The target is a protein from Cellvibrionaceae annotated as a pseudouridine synthase, and the sequence used here may be just one domain of it. The binder is a nanobody of 118 residues.

Target sequence: MTAVLSILSAIETELKSTQLWSEQRPSDEALASSQPFCIDTLTLPQWIQFVLLERLKHMIKLDTPLPAQCGVAPMAEEYFKPTNDGQRLIALLNELDQVLSRQTTR

Starting nanobody: QVKLEESGGGLVQAGGSLRLSCAASGSTSSIDSMGWFRQAPGKEREFVADINLGDGSTYYADSVKGRFTIYRDNYKNTVYLQMNSLKPEDTAVYYCNALIEFDLREYWGQGTQVTVSS

Co-folded model of the target and the binder:
């Protein structure tokens, strides 16, 4: 739990320091996309900020089991591939994926 | 897209039992876990129980351990919550929840009312 929260905080800091943090929330319509990762309506940094971070923090607040599988790091690798940047964000997302994988909440 | 349909709620006397059902339809092969939350009037929604559809692991809130059992139909995308030894404080709207693997999409049912009288 604490380890997950620390990683989420580091991801937020990284998004802000690399100017990927948005000051405006996407529309409810965009956030309600039925496509994986809201790929039709959001950029990946927007999805991380408004879906991933919010959802995981809410799950922790409610003492809900965290997901056993999360595939965010591979998506970030593809997103940043053309520009070859985002390396620290990708590393943080890999840490998150590792902490979440194969966990039980008992 | 996933749709969740709850059933089985109702009125029951304290000490009684109810079984809730949640049937999932649509793109169900991508569901990582299904579970139940509940919300009493004026209170925040709270976690009740969850089952992972991959390995069958179950998880319960402390307030329901030993009284509630979550399980699934092996051949249907249906999850059940057996609620035994019901108490007035179990009175709430119960919501089915499904979590999609990898990208954390959530789907919610419409809710089913459970009322436990003394």

The site combines a helical patch, including the target's W47, L52, R55, L56 and M59, with loops at S33 to C38, D63 to G71 and the end of the chain, T104 to R106. Positions run sequentially along each chain and follow no antibody numbering scheme. Every structure and effect described here comes from computation, not experiment.

At the outset, the nanobody's framework residues F37 and F47 and its CDR2 residue Y59 rest on the target's T64 and P65 region, while CDR3 reaches between the helices and loops. Each design is compared with the parent sequence, meaning the best one so far.

Is this binder improved by D to I at position 32, T to Q at position 58 and L to W at position 104? It appears not; predicted binding is about the same, and the parent sequence stays. In CDR3, L104 lies against the target's L56 and P67. Tryptophan keeps these contacts and the backbone hydrogen bond to the target's R55, and extends to L52, Q69, C70 and L100. But the binder's L99 loses the target's M59, so gains and losses may cancel. Position 32 in CDR1 only grazes the target, and 58 in CDR2 makes no lasting contact.

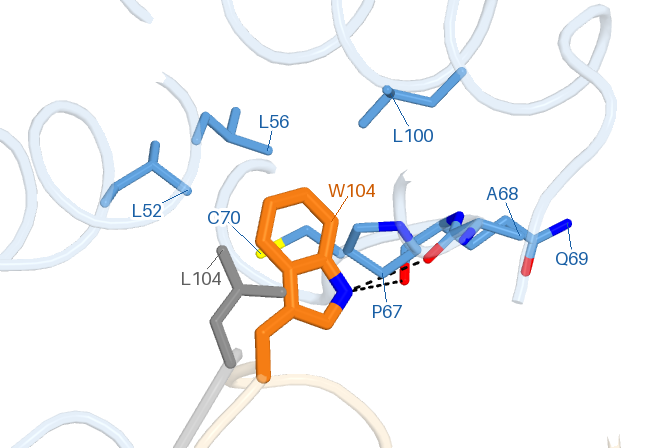
L to W at position 104 near the target's L52, L56, P67 and C70, with the old side chain gray, the new one orange and target residues blue. Dashes in these pictures mark polar contacts in a single prediction; the text follows the consensus of the predictions, so the two can differ.

Should we worry about Y to F at position 59, I to N at position 100 and R to K at position 105? No, predicted binding improves greatly, and this becomes the parent sequence. In CDR3, R105 hydrogen-bonds to the target backbone at S34, whereas lysine reaches it at S33 and Q35. F59 keeps the target's P65 and adds R106. Position 100 has no steady contact either way, but its neighbors do: E101 now meets the target's P67 and A68, and F102 meets the target's F37. The loop may sit better, though no single replacement can claim the credit.

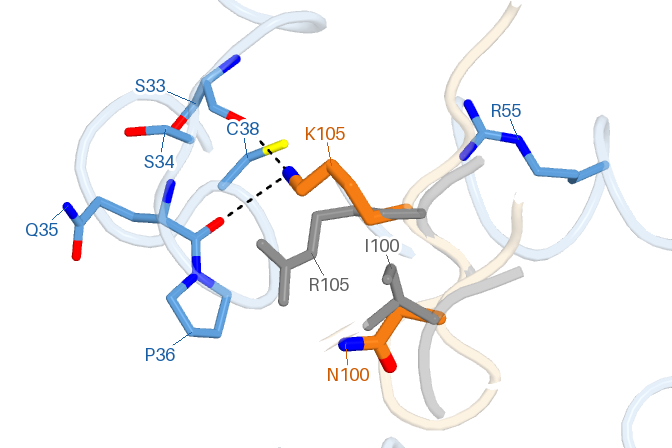
R to K at position 105 and I to N at position 100, with the target's S33, S34, Q35 and R55.

Are F to Y at position 59, F to G at position 102 and D to N at position 103 a good idea or a bad one? A bad one; predicted binding falls sharply, and the model cannot place the binder reliably. In the parent sequence, F102 lies against the target's F37 and G71, and D103 hydrogen-bonds to that F37's backbone. Glycine removes the ring and loosens the loop, while asparagine removes a charge. Either could matter, but the effects cannot be separated here.

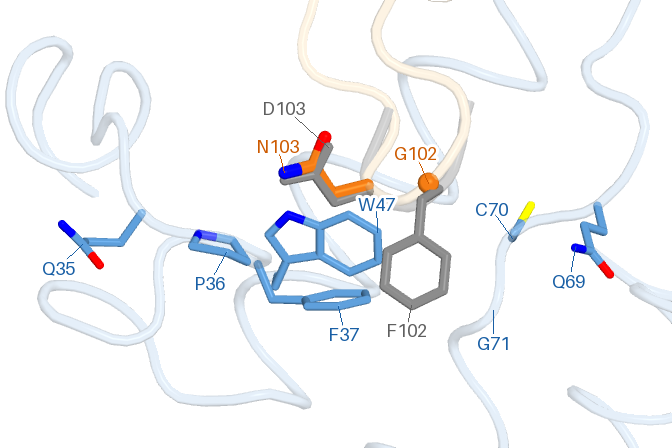
F to G at position 102 and D to N at position 103, with the target's P36, F37 and G71.

Does Y in place of D at position 50 count as a gain for binding? No, it is predicted to lose binding. Both side chains touch the target's P65 from CDR2, but with tyrosine the binder's L99 loses the target's M59, and D103 loses its hydrogen bond to the target's F37. The bulky ring may nudge the nanobody enough to unsettle CDR3.

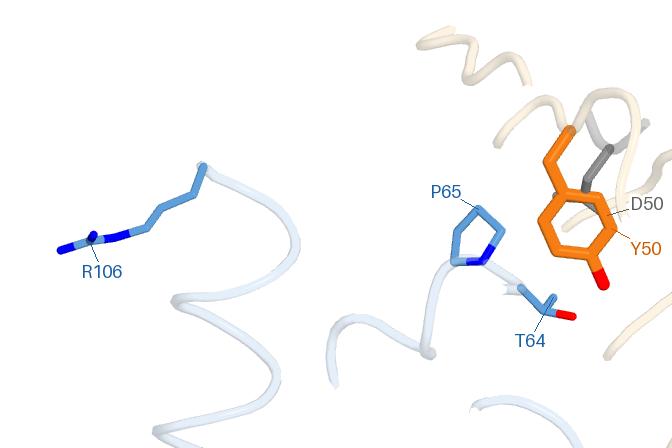
D to Y at position 50, beside the target's T64, P65 and R106.

Would L to I at position 99 make a stronger or weaker binder? Much weaker, by prediction, with no dependable bound structure. L99, early in CDR3, makes a hydrophobic contact with the target's M59. Isoleucine is just as large and greasy, but it branches right beside the backbone, which may spoil the fit or the shape of the loop.

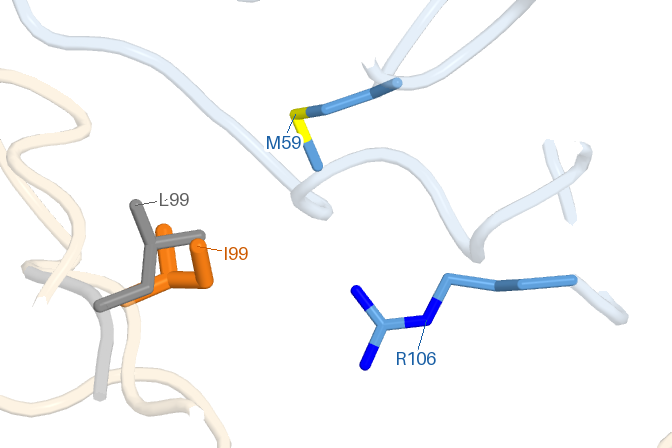
L to I at position 99, with the target's M59 and R106.

Would a design with F to N at position 59 outcompete the parent sequence? Plausibly not; it is predicted to lose. Asparagine still touches the target's P65 and R106, and even adds a hydrogen bond to the backbone of T105. A small amide probably cannot match the broad surface that an aromatic ring offers a proline.

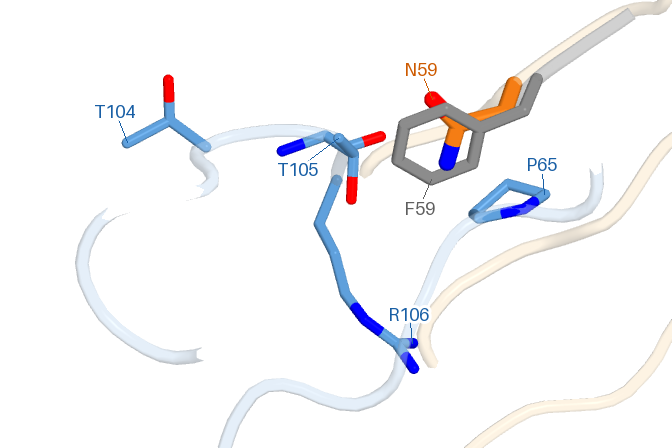
F to N at position 59, near the target's P65, T105 and R106.

Is the binder improved by D to E at position 103? It appears not; predicted binding worsens. Glutamate keeps the charge and the hydrogen bond to the target's F37 backbone, and also touches P36. However, the binder's K105 loses its bond to the target's Q35. The extra carbon may shift this stretch of CDR3 out of register.

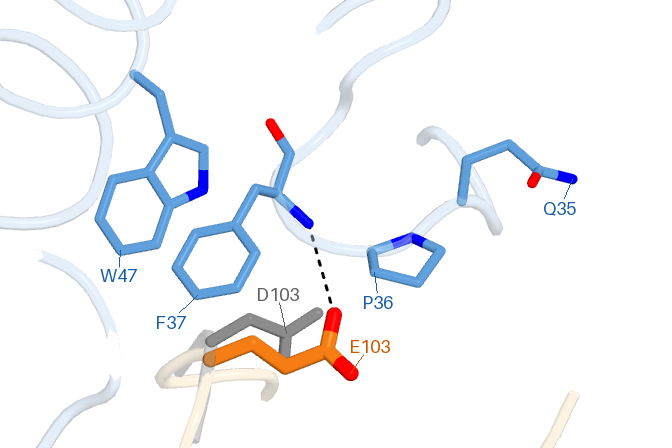
D to E at position 103, with the target's Q35, P36 and F37.

Is F to Y at position 59, on its own, cause for concern? No, it seems to leave predicted binding alone, and the parent sequence keeps its phenylalanine. Tyrosine holds on to the target's P65 and R106 and adds T105. The ring seems to matter more than the hydroxyl, which suggests that the earlier large gain came mainly from position 100, 105 or both.

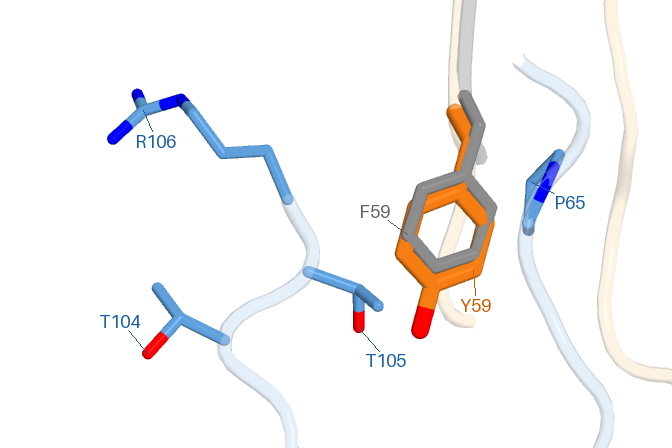
F to Y at position 59, near the target's P65, T105 and R106.

How about F to Q at position 102, L to W at position 104 and E to Y at position 106: good idea or bad? Bad; predicted binding drops steeply, and no trustworthy complex emerges. The design gives up the ring against the target's F37, adds bulk where leucine meets W47, L52 and P67, and removes the salt bridge from the binder's E106 to the target's R55. Tryptophan was tolerated in an earlier combination, so the other replacements are the likelier suspects, though neither is isolated.

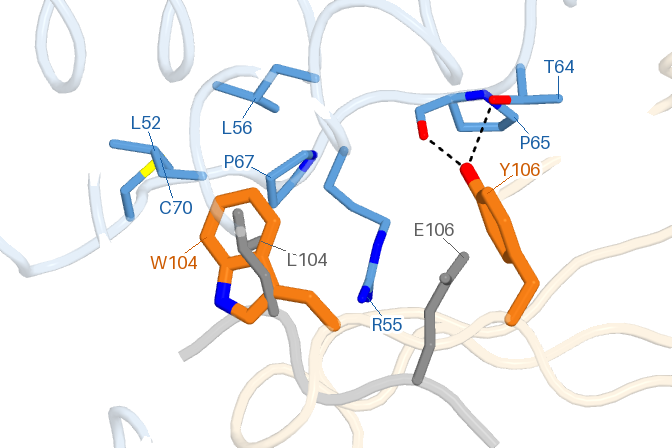
L to W at position 104 and E to Y at position 106, with the target's L52, R55, L56 and P67.

Should the design with N to T at position 52, F to Y at position 102 and E to Q at position 106 be considered a gain? No, it shows a large predicted loss, and its placement on the target is uncertain. N52 in CDR2 only brushes the target's R106. Tyrosine brings a hydroxyl to the ring that meets the target's F37 and G71, and glutamine cannot form a salt bridge with R55. Positions 102 and 106 again change together, so either or both could be responsible.

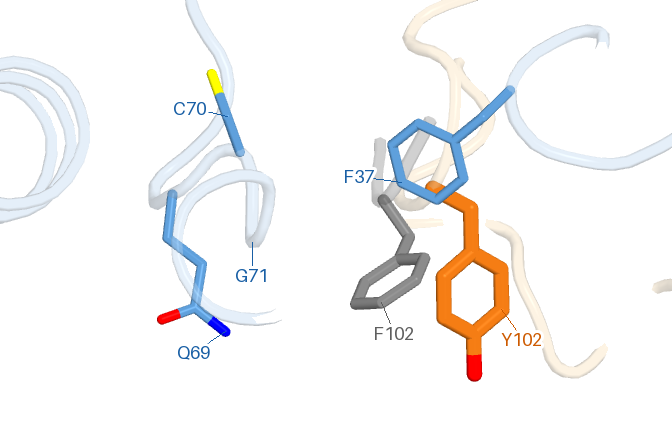
F to Y at position 102, with the target's F37, Q69, C70 and G71.

With S to G at position 33, E to D at position 101 and D to T at position 103, is the binder stronger or weaker? Weaker, the model predicts. Position 33 in CDR1 has no stable contact before or after. Aspartate at 101 keeps the target's P67 and A68 but lacks glutamate's salt bridge to R106. Threonine at 103 touches the target's P36 and F37 without the hydrogen bond, and the binder's K105 lets go of the target's Q35. Any of these losses might contribute.

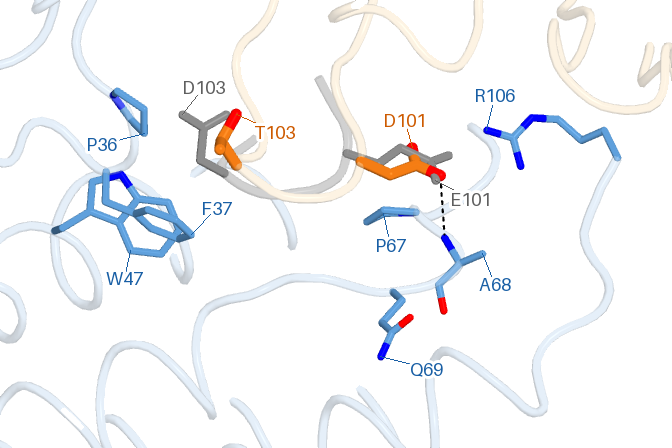
E to D at position 101 and D to T at position 103, with the target's P36, F37, P67, A68 and R106.

Would E to N at position 101 outcompete the parent sequence? Plausibly it would; predicted binding improves, and this becomes the new parent sequence. Asparagine stays against the target's P67 but trades the A68 hydrogen bond and the R106 salt bridge for a hydrogen bond to the R106 backbone. A short, neutral amide may be cheaper to bury here than a carboxylate, and the salt bridge appears dispensable.

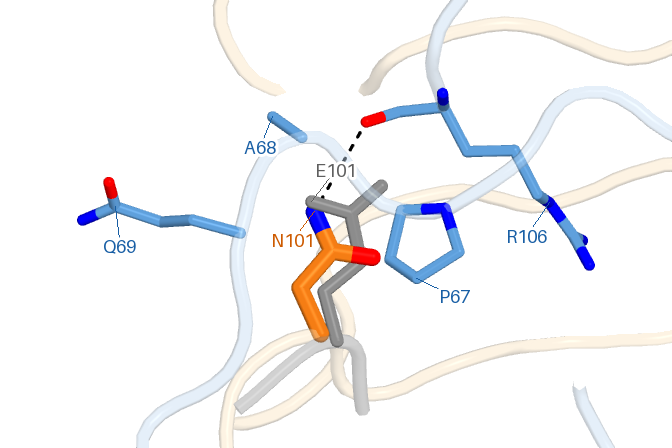
E to N at position 101, with the target's P67, A68 and R106.

Does D to T at position 103, by itself, improve the binder? It appears not; predicted binding worsens. Threonine again touches the target's P36 and F37 but misses the backbone hydrogen bond, and the binder's K105 again loses the target's Q35. Glutamate costs that same Q35 bond, so aspartate's particular length and shape probably help position the neighboring lysine.

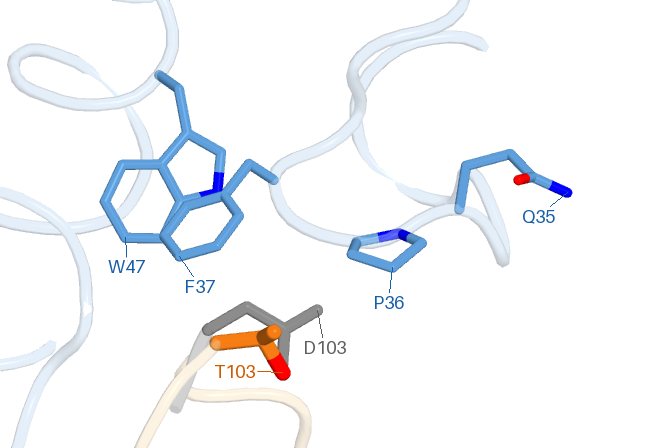
D to T at position 103, with the target's Q35, P36 and F37.

Should we worry about L to M at position 104? Yes, binding is predicted to worsen. Methionine keeps leucine's contacts with the target's W47, L52, L56 and P67 and the backbone bond to R55, while spreading to M59 and C70. The contacts do not explain the loss, though a more flexible side chain may cost more to hold still.

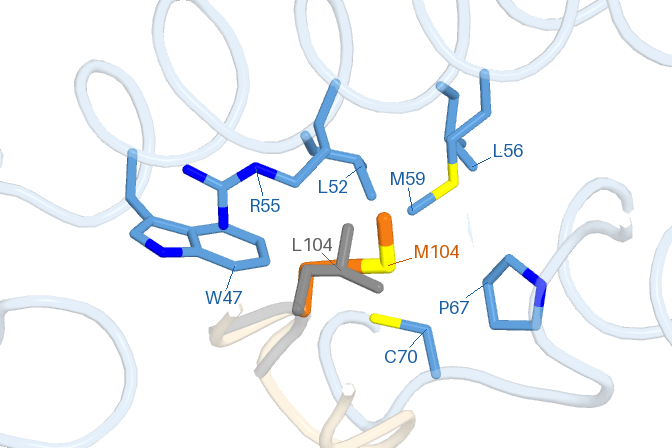
L to M at position 104, among the target's W47, L52, L56, M59, P67 and C70.

Is N to S at position 52 a good idea or a bad one? Neither, really. Predicted binding holds steady, and the replacement is not carried forward. Both small polar side chains merely skim the target's R106, so little seems to be at stake. A new contact between the binder's Q1 and the target's S34 brings no evident benefit.

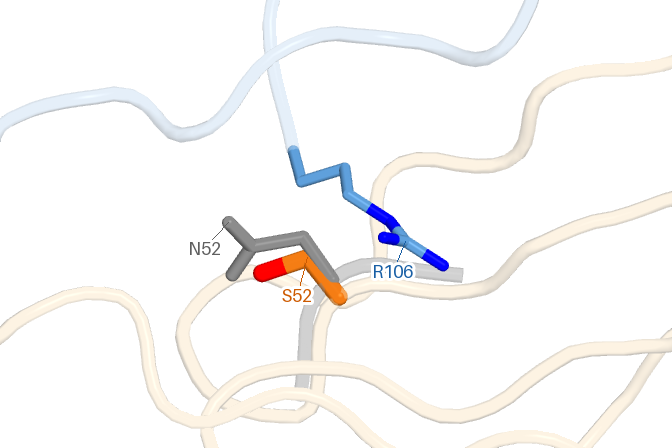
N to S at position 52, near the target's R106.

Does L to V at position 99 count as a gain? No, it is predicted to lose binding. In the current parent sequence, leucine touches the target's M59 and R106, and the shorter valine holds neither. Like isoleucine, valine branches next to the backbone, so this position seems to need leucine's shape as well as its hydrophobicity.

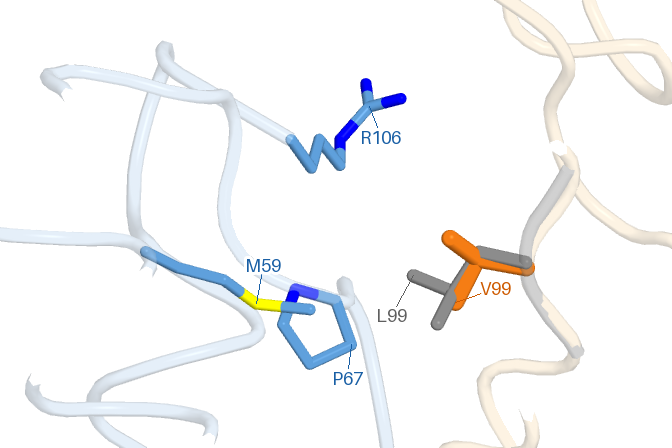
L to V at position 99, with the target's M59, P67 and R106.

Would K to Y at position 105 give a stronger or weaker binder? Weaker, according to the prediction. Tyrosine still rests on the target's S34 but loses the hydrogen bonds to the S33 and Q35 backbone, and the binder's D103 loses its bond to the target's F37. Lysine's flexible chain and charged tip probably suit these backbone carbonyls better than a rigid ring does.

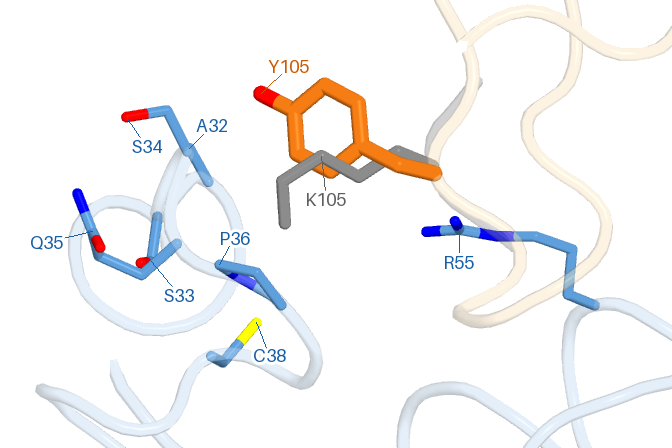
K to Y at position 105, beside the target's S33, S34 and Q35.

Would F to L at position 102 outcompete the parent sequence? Plausibly not; it is predicted to bind less well. Leucine keeps the contacts with the target's F37 and G71, including the backbone-to-backbone hydrogen bond with G71, but the binder's L104 slips away from the target's W47. A flat ring may fit against the target's phenylalanine better and help seat the rest of the loop.

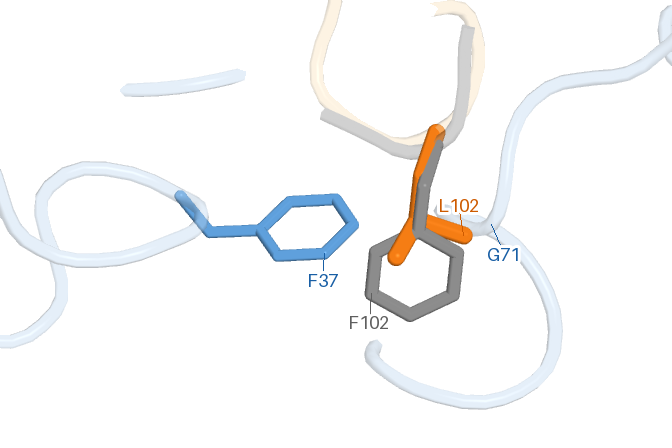
F to L at position 102, with the target's F37 and G71.

The best design overall therefore carries Y to F at position 59, I to N at position 100, E to N at position 101 and R to K at position 105. It is predicted to bind far better than the starting nanobody, with moderate confidence in the modelled interface.

Final sequence: QVKLEESGGGLVQAGGSLRLSCAASGSTSSIDSMGWFRQAPGKEREFVADINLGDGSTFYADSVKGRFTIYRDNYKNTVYLQMNSLKPEDTAVYYCNALNNFDLKEYWGQGTQVTVSS

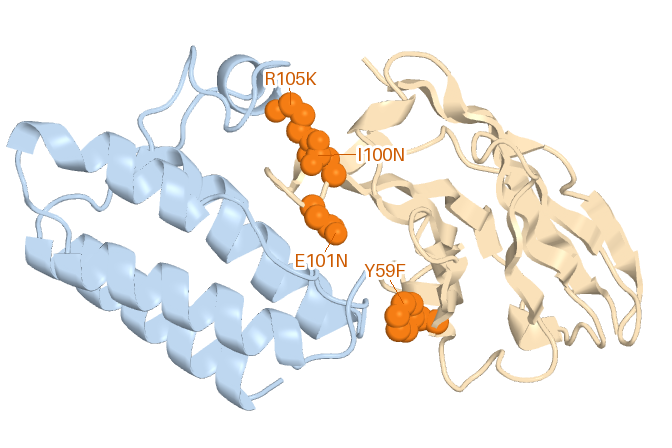
The whole final complex, with the target pale blue, the binder pale orange and the side chains that differ from the start as orange spheres.

So what does this target want from a binder? The predictions favor a closely fitted CDR3 that pairs hydrophobic packing with hydrogen bonds to the target's backbone. For packing, they favor leucine at 99 against the target's M59, phenylalanine at 102 against its F37 and G71, and leucine at 104 among its W47, L52, L56 and P67. For the backbone bonds, they favor asparagine at 101 toward the target's R106, aspartate at 103 toward its F37, and lysine at 105 toward its S33 and Q35. Glutamate at 106 pairs with the target's R55 and looks worth keeping, although it is never replaced alone.

Outside CDR3, the predictions favor phenylalanine or tyrosine at 59 over the target's P65, and aspartate at 50, which forms a salt bridge with the target's R106 in the final model. The framework's F37 and F47 cover the target's T64 and P65 region and E44 pairs with its K61, all untested, while position 52 accepts either asparagine or serine. The replacements to avoid are tyrosine at 50 or 105, asparagine at 59, isoleucine or valine at 99, leucine at 102, glutamate or threonine at 103, and methionine at 104. Several of these look conservative or even add contacts, so on this surface the predictions favor exact side-chain shape over simply touching more of the target.